Student: Which surface of the target does this binder cover?

Tutor: The target is a bacterial quinol monooxygenase, and the 94-residue minibinder lies across two helical stretches of it. That surface has alanines and aromatic rings in the middle and charged side chains at the rim. All the structures and binding outcomes here are computer predictions from a modelled interface, not measurements.

Student: Here is the target sequence: MKKETIFNLAILEAKAGQQDQLRDALRALVPFTRQEAGCLDYTLFELADKPGTFYMRESFRDQAALDAHFRMPYFKAFEKRFDELLARPLQLVGLKEVP

And this is the starting binder: SYSPEDRETLQEVIELTMAALFHALSGLDTSEQSREYARKVEELIPKMGPRAARRARRLARLGKKLAKKAKKLDPETAKKLPAILVRAAMRARQ

In silico complex, binder last:
């Protein structure tokens, strides 16, 4: 099977008035996600000059690990709040490491 | 060890408990979603054999305590709560 490390940058922009709620939800995801065996990196950033917009730098052992992450109950709970929290659809930008 | 049916039901309790803690950590006081997770756990416990039920009850009580703490703790301390729940869940599955 393919064992290629997945590197993603997730970009999340809060709806007006929801910045604190989005920040809290993303902060809550980090310790759960970091306990997943297939998670290699899961680090939350808020843009310094655009408060309420967040970057999640993430990497997973392989595609199966990423798929498992999306099936986790805490991720599904977060996903149900997308319409409440996000100004626009979550962007998931795939990355390749430059050695 | 657990029957296949008890193992599956215990896993459901584990997942509901994790979702409930996530909801509490996300800054909500109480919500219909959190209460629904609690009700679902209570429905599942009687369906298990005695050993699995005892472990599910212990895990559910821990999850409830952690959710209450999540509402009162500063963010830095509260971020430690998921690891406690995950470790307890791993022990319950043994």
């Amino acid at each position: 099977m393919k064992k290629e490390t997945i590197f993603n940058l997730a970009i999340l922009e809060a709806k007006a008035g929801q910045q604190d709620q989005l920040r809290d939800a993303l902060r809550a995801l980090v310790p759960f996600t970091r306990q997943e065996a297939g998670c290699l990196d899961y680090t939350l950033f808020e843009l310094a000059d655009k408060p309420g917009t967040f970057y999640m730098r993430e990497s997973f052992r392989d595609q199966a690990a990423l798929d498992a992450h999306f099936r986790m109950p805490y991720f599904k709970a977060f996903e149900k709040r997308f319409d409440e929290l996000l100004a626009r659809p979550l962007q998931l930008v795939g990355l390749k490491e430059v050695p | 060890s657990y029957s296949p049916e008890d193992r599956e039901t215990l896993q459901e309790v584990i997942e509901l408990t994790m979702a409930a803690l996530f909801h509490a950590l996300s800054g909500l006081d109480t919500s219909e979603q959190s209460r629904e997770y609690a009700r679902k756990v209570e429905e599942l416990i009687p369906k298990m054999g005695p050993r699995a039920a005892r472990r599910a009850r212990r895990l559910a009580r821990l999850g409830k305590k952690l959710a209450k703490k999540a509402k009162k703790l500063d963010p830095e301390t509260a971020k430690k709560l998921p690891a406690i729940l995950v470790r307890a869940a791993m022990r319950a599955r043994q």

Taking that as the working design, how does the binder edit F22I fare?

Tutor: It comes out far behind in the prediction. F22, on the binder's first helix, nestles among the target's A25, A28, L29, F32, Y74, A77 and F78. With isoleucine, the binder has no reliable placement. A shorter, branched side chain probably cannot fill this pocket as a ring does.

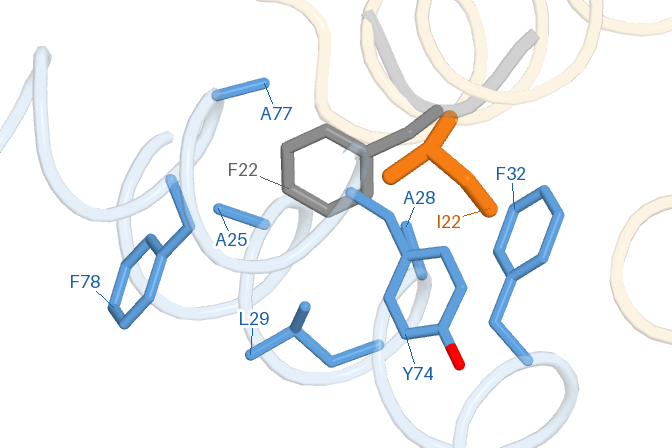
F22I is laid onto the earlier pose, with the old side chain gray, the new one orange and target residues, including L29, Y74 and F78, blue. In every panel, a dashed line is a polar contact in that particular model; the text goes by what most predictions agree on, which may be fewer bonds.

Student: What about S26K+L28S?

Tutor: This mutant falls far behind. The binder's S26 sits against target A25, and its loop residue L28 leans on target R81. After the edits, the predicted complex is uncertain. Lysine may crowd the surface, or serine may give up useful packing, but the effects cannot be separated.

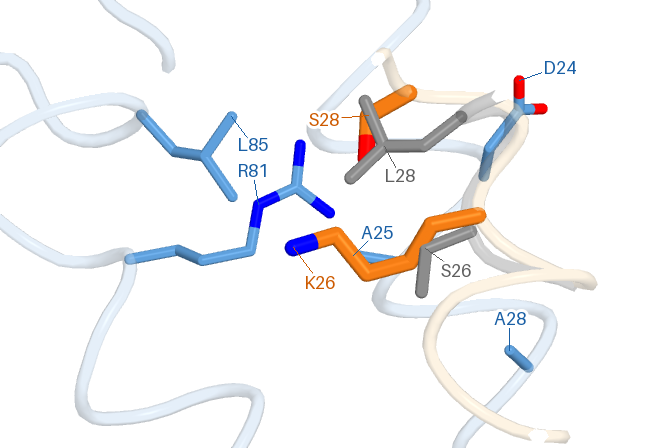
S26K+L28S is laid onto the earlier pose near target D24, A25 and R81.

Student: And L25Q?

Tutor: The prediction puts it far behind. Binder L25, on the first helix, covers target A28, whereas the glutamine mutant finds no convincing fit. A polar amide is probably a poor partner for alanine's methyl group.

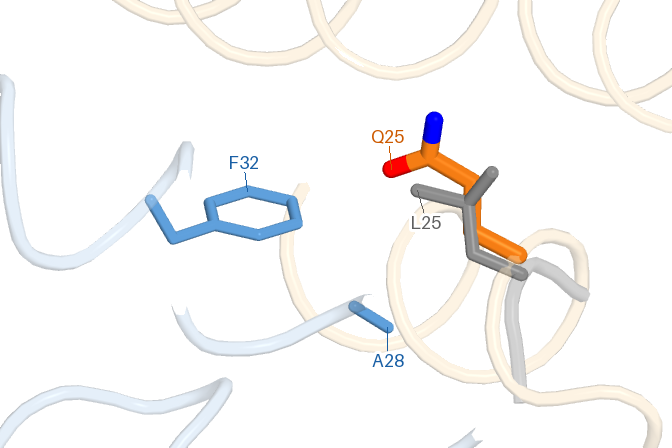
L25Q is shown with target A28 and F32.

Student: What does S26W do?

Tutor: It also comes out far behind. The small serine fits against target A25, but with tryptophan no dependable arrangement emerges. I infer that there is too little room for a double ring.

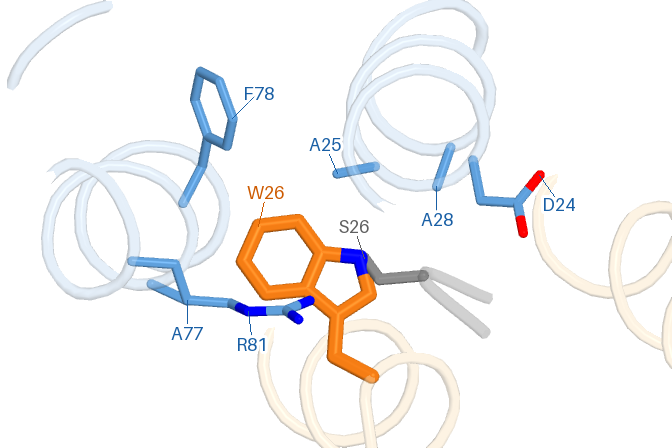
S26W appears beside target D24, A25 and R81.

Student: How about Q33E?

Tutor: It comes out about level, so the working design keeps Q33. That glutamine, on the binder's second helix, only grazes target K80, while glutamate forms a salt bridge with target R81. Elsewhere, binder L25 takes up a contact with target F32 as M18 loses one, and binder K79 meets target P31. An exposed salt bridge may barely repay the cost of displacing water.

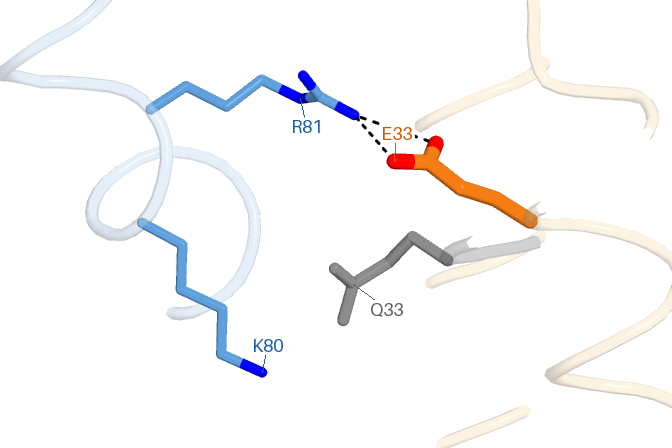
Q33E is shown with target K80 and R81.

Student: What happens with L21F+S26D?

Tutor: The pair lands far behind in the prediction. Binder L21 rests on target F32 and S26 on target A25, but the mutant's position is unresolved. Phenylalanine might be too bulky, or aspartate might be repelled by nearby target D24. Either edit could be responsible.

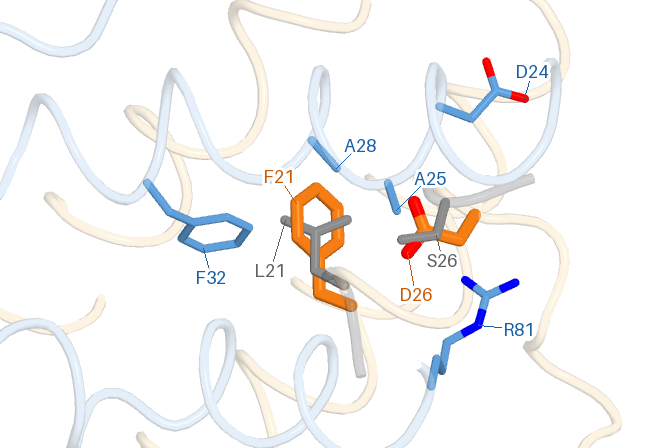
L21F+S26D is laid onto the earlier pose beside target D24, A25 and F32.

Student: And L25H+G27R?

Tutor: That comes out far behind, with no trustworthy placement. Histidine puts a polar ring where leucine covers target A28. Binder G27 has no lasting target contact, though its loop may need glycine's flexibility. The result resembles L25Q, but here the blame could be shared.

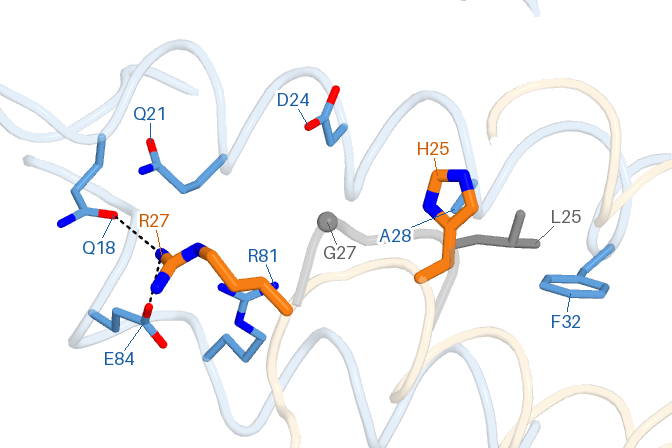
L25H+G27R appears with target D24, A28, F32 and R81.

Student: Where does E15Q+L25Y land?

Tutor: Far behind the working design. Binder E15, on the first helix, lies against target P73, and L25 against target A28. The mutant is too uncertainly placed to assign new contacts. Tyrosine may be too large for the leucine's spot, although losing the charge at position 15 could matter too.

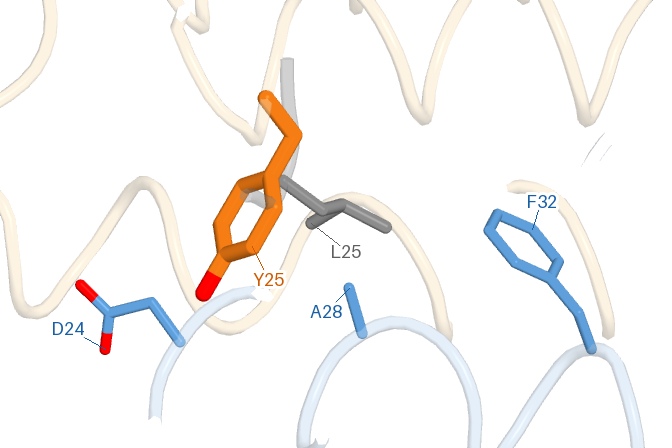
L25Y is shown near target D24, A28 and F32.

Student: What about E15D?

Tutor: It comes out ahead in the prediction and joins the working design. Aspartate keeps the negative charge on a side chain one carbon shorter. Both residues rest on target P73, so the contacts do not explain the gain.

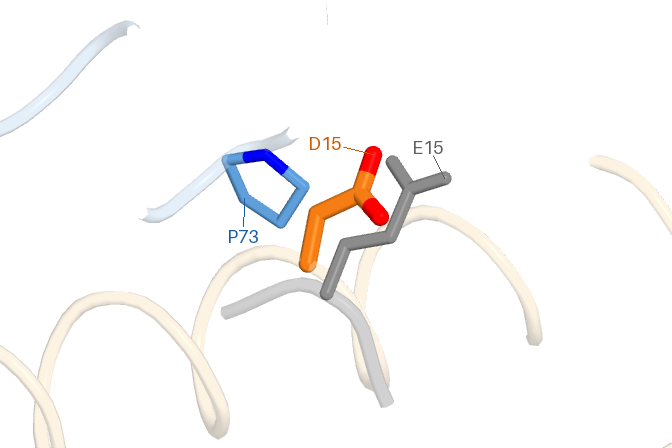
E15D is shown beside target P73.

Student: How does S31A compare with that?

Tutor: It comes out behind, so serine stays. Neither residue at this second-helix position holds a target contact, though binder A83 loses its contact with target Q35. Removing the hydroxyl may shift how the binder's helices sit, but the cause is unclear.

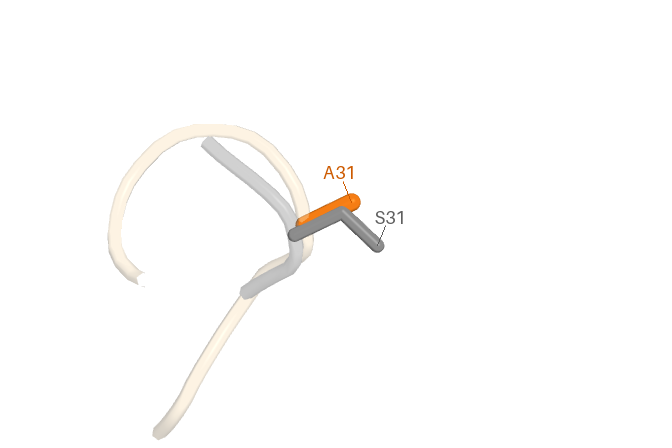
S31A is shown with no target residue close enough to draw.

Student: And L21H+P75E?

Tutor: The prediction leaves it far behind. Histidine still meets target F32, as leucine does, and binder V86 now reaches that ring too. P75, on the binder's fourth helix, just brushes target R27 in the working design, and glutamate makes no stable contact despite its opposite charge. Histidine may be too polar a cover for F32, or proline may help shape its helix.

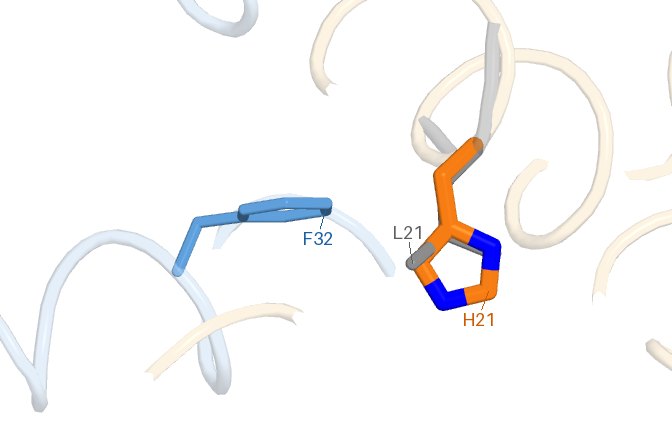
L21H appears next to target F32.

Student: What comes of M18Y+F22Y?

Tutor: This mutant comes out ahead, and both edits enter the working design. On the first helix, Y18 keeps methionine's contacts with target F32 and P73 and adds target Y74. Y22 stays in the pocket, against target A28, L29, Y74, A77 and F78, and forms a hydrogen bond to the backbone of target A25. Broader packing and the new bond could each help, but this pair alone cannot divide the credit.

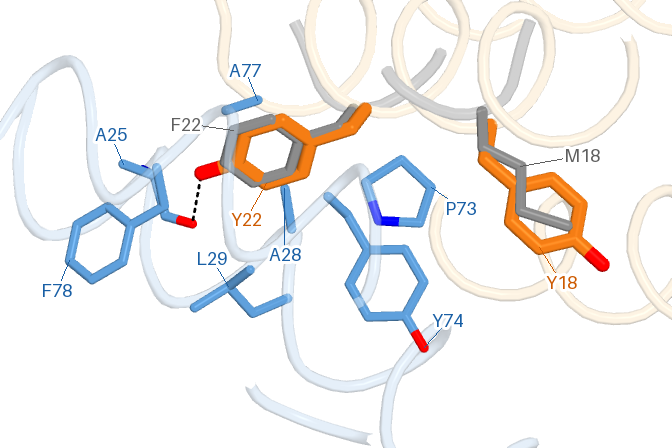
M18Y+F22Y is shown with target A25, P73, Y74 and F78.

Student: What if Y22F restores the phenylalanine while Y18 stays?

Tutor: Then the design comes out behind. The ring has the same neighbors, but the hydrogen bond to target A25 is gone, and binder K79 now sits near the similarly charged target R27. This isolates the hydroxyl as useful, probably because it satisfies a backbone group within a largely nonpolar pocket. Y22 is kept.

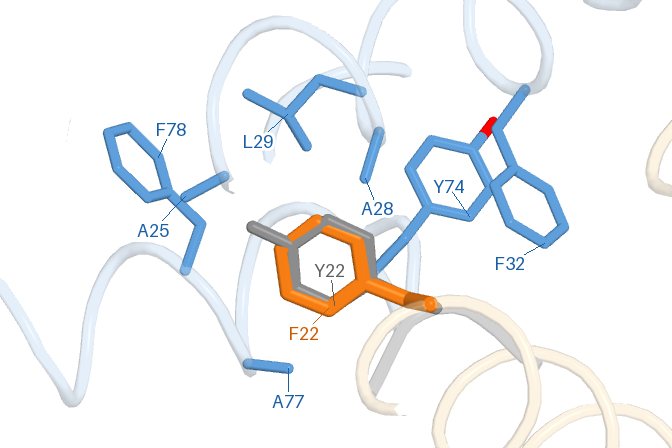
Y22F appears among target A25, L29, Y74 and F78.

Student: How does V86L do?

Tutor: It falls behind in the prediction. Either residue touches target Q35 from the binder's fourth helix. With leucine, binder Y22 gains target F32, but binder L25, K79 and A83 lose target A28, P31 and Q35, respectively. The longer side chain may prop the surfaces apart.

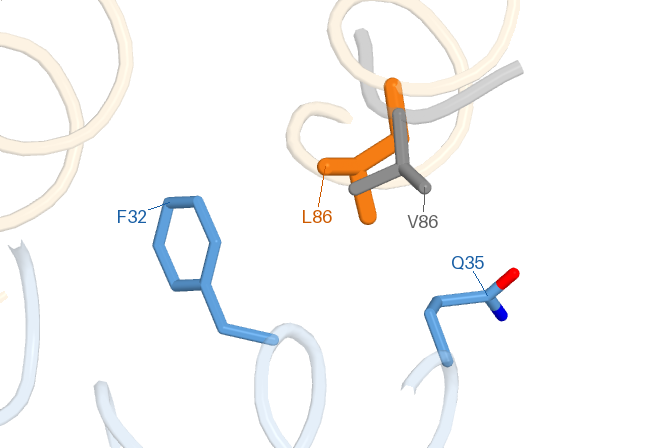
V86L is shown with target F32 and Q35.

Student: And A19E?

Tutor: That one comes out ahead and is carried forward. In the working design, A19 on the first helix has no consistent target contact, while glutamate just reaches target A77 and K80. Attraction to the lysine is plausible, but such light contact does not establish the reason.

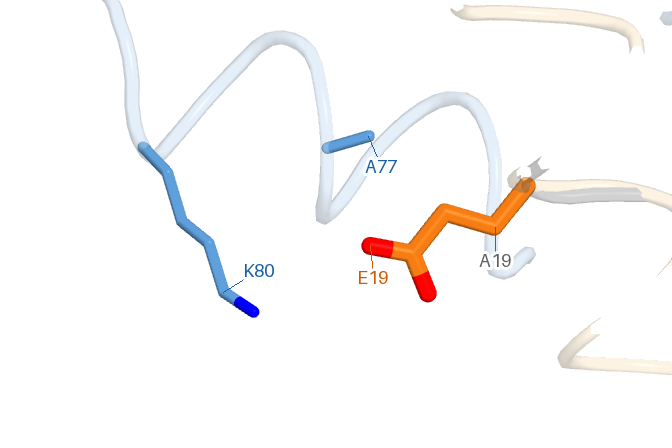
A19E appears beside target A77 and K80.

Student: What does Y22A do?

Tutor: It drops far behind, and the binder no longer has a well-defined position. Alanine removes both the ring that meets target L29, Y74 and F78 and the hydroxyl that bonds to target A25, presumably leaving the pocket empty.

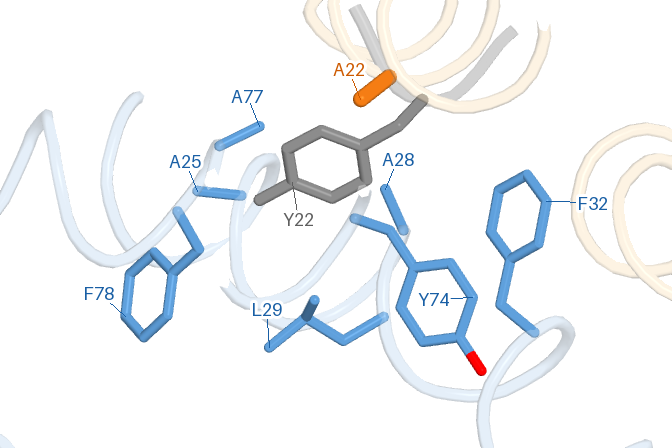
Y22A is laid onto the earlier pose among target A25, L29, Y74 and F78.

Student: What about L25K?

Tutor: Lysine comes out far behind in the prediction. Leucine's packing against target A28 gives way to an uncertain complex, possibly because burying a charge there is costly. Every replacement for L25 is more polar than leucine, and all those mutants fare poorly, though only glutamine and lysine appear as single edits.

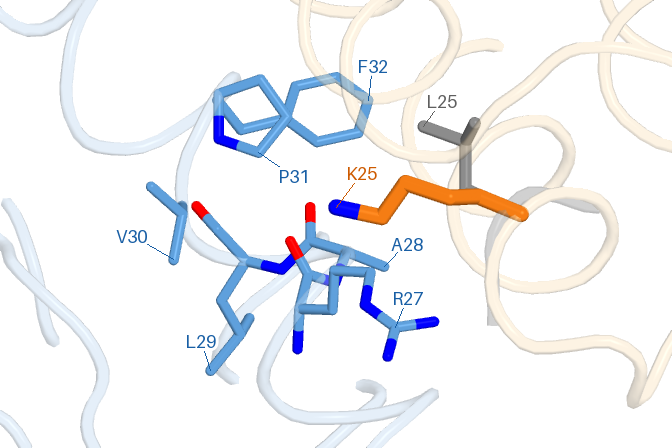
L25K is shown near target R27, A28 and F32.

Student: And A83R?

Tutor: It comes out roughly even, so the working design keeps alanine. Both side chains rest against target Q35 from the fourth helix. This position seems to have room for arginine but offers its charge no evident partner.

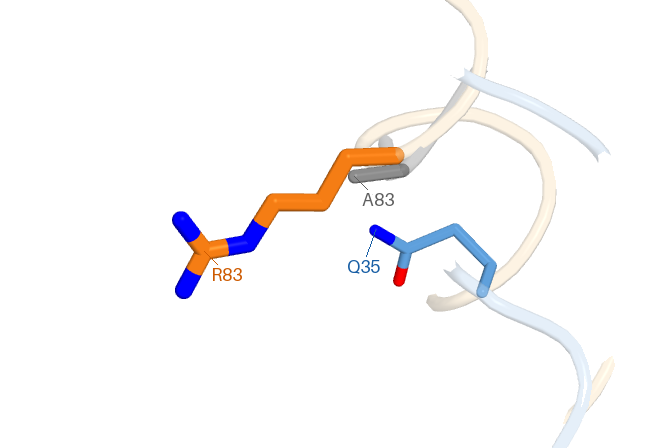
A83R appears next to target Q35.

Student: Which design ranks best overall?

Tutor: The one carrying E15D+M18Y+A19E+F22Y, which comes out far ahead of the start and has a confidently predicted interface. Its sequence is: SYSPEDRETLQEVIDLTYEALYHALSGLDTSEQSREYARKVEELIPKMGPRAARRARRLARLGKKLAKKAKKLDPETAKKLPAILVRAAMRARQ

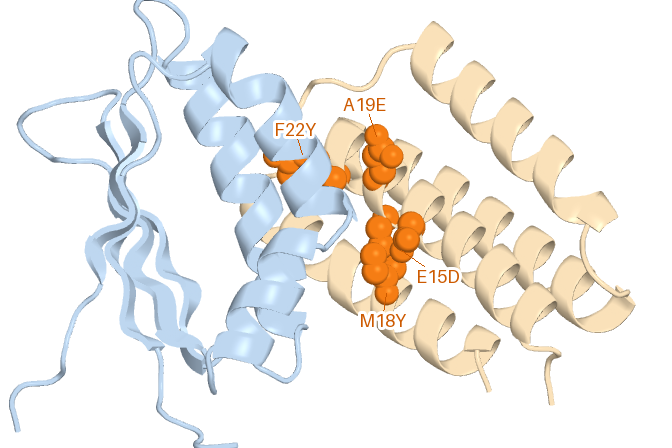
The whole final complex shows the target in pale blue and the binder in pale orange, with the side chains of E15D+M18Y+A19E+F22Y as orange spheres.

Student: So what does this target want from a binder?

Tutor: The predictions favor a first helix that sets an aromatic ring at position 22 into the pocket lined by target L29, Y74 and F78, preferably tyrosine, which bonds to the backbone of target A25. Beside it, they favor leucine at 25 over target A28. Toward the rim they prefer aspartate at 15 and glutamate at 19.

The best design also has Y18 against target F32, M72, P73 and Y74, L21 on target F32 and L28 on target R81, though no single edit isolates their worth. On the fourth helix, binder K79 and P82 cover target P31, P82 also meets target F32, and A83 and V86 touch target Q35.

The predictions argue against losing the binder's ring at 22, putting polar or charged side chains at 25, adding bulk at 26 or 86, and trading S31 for alanine. They favor close nonpolar packing with a well-placed hydrogen bond, while an extra salt bridge at the rim need not improve predicted binding.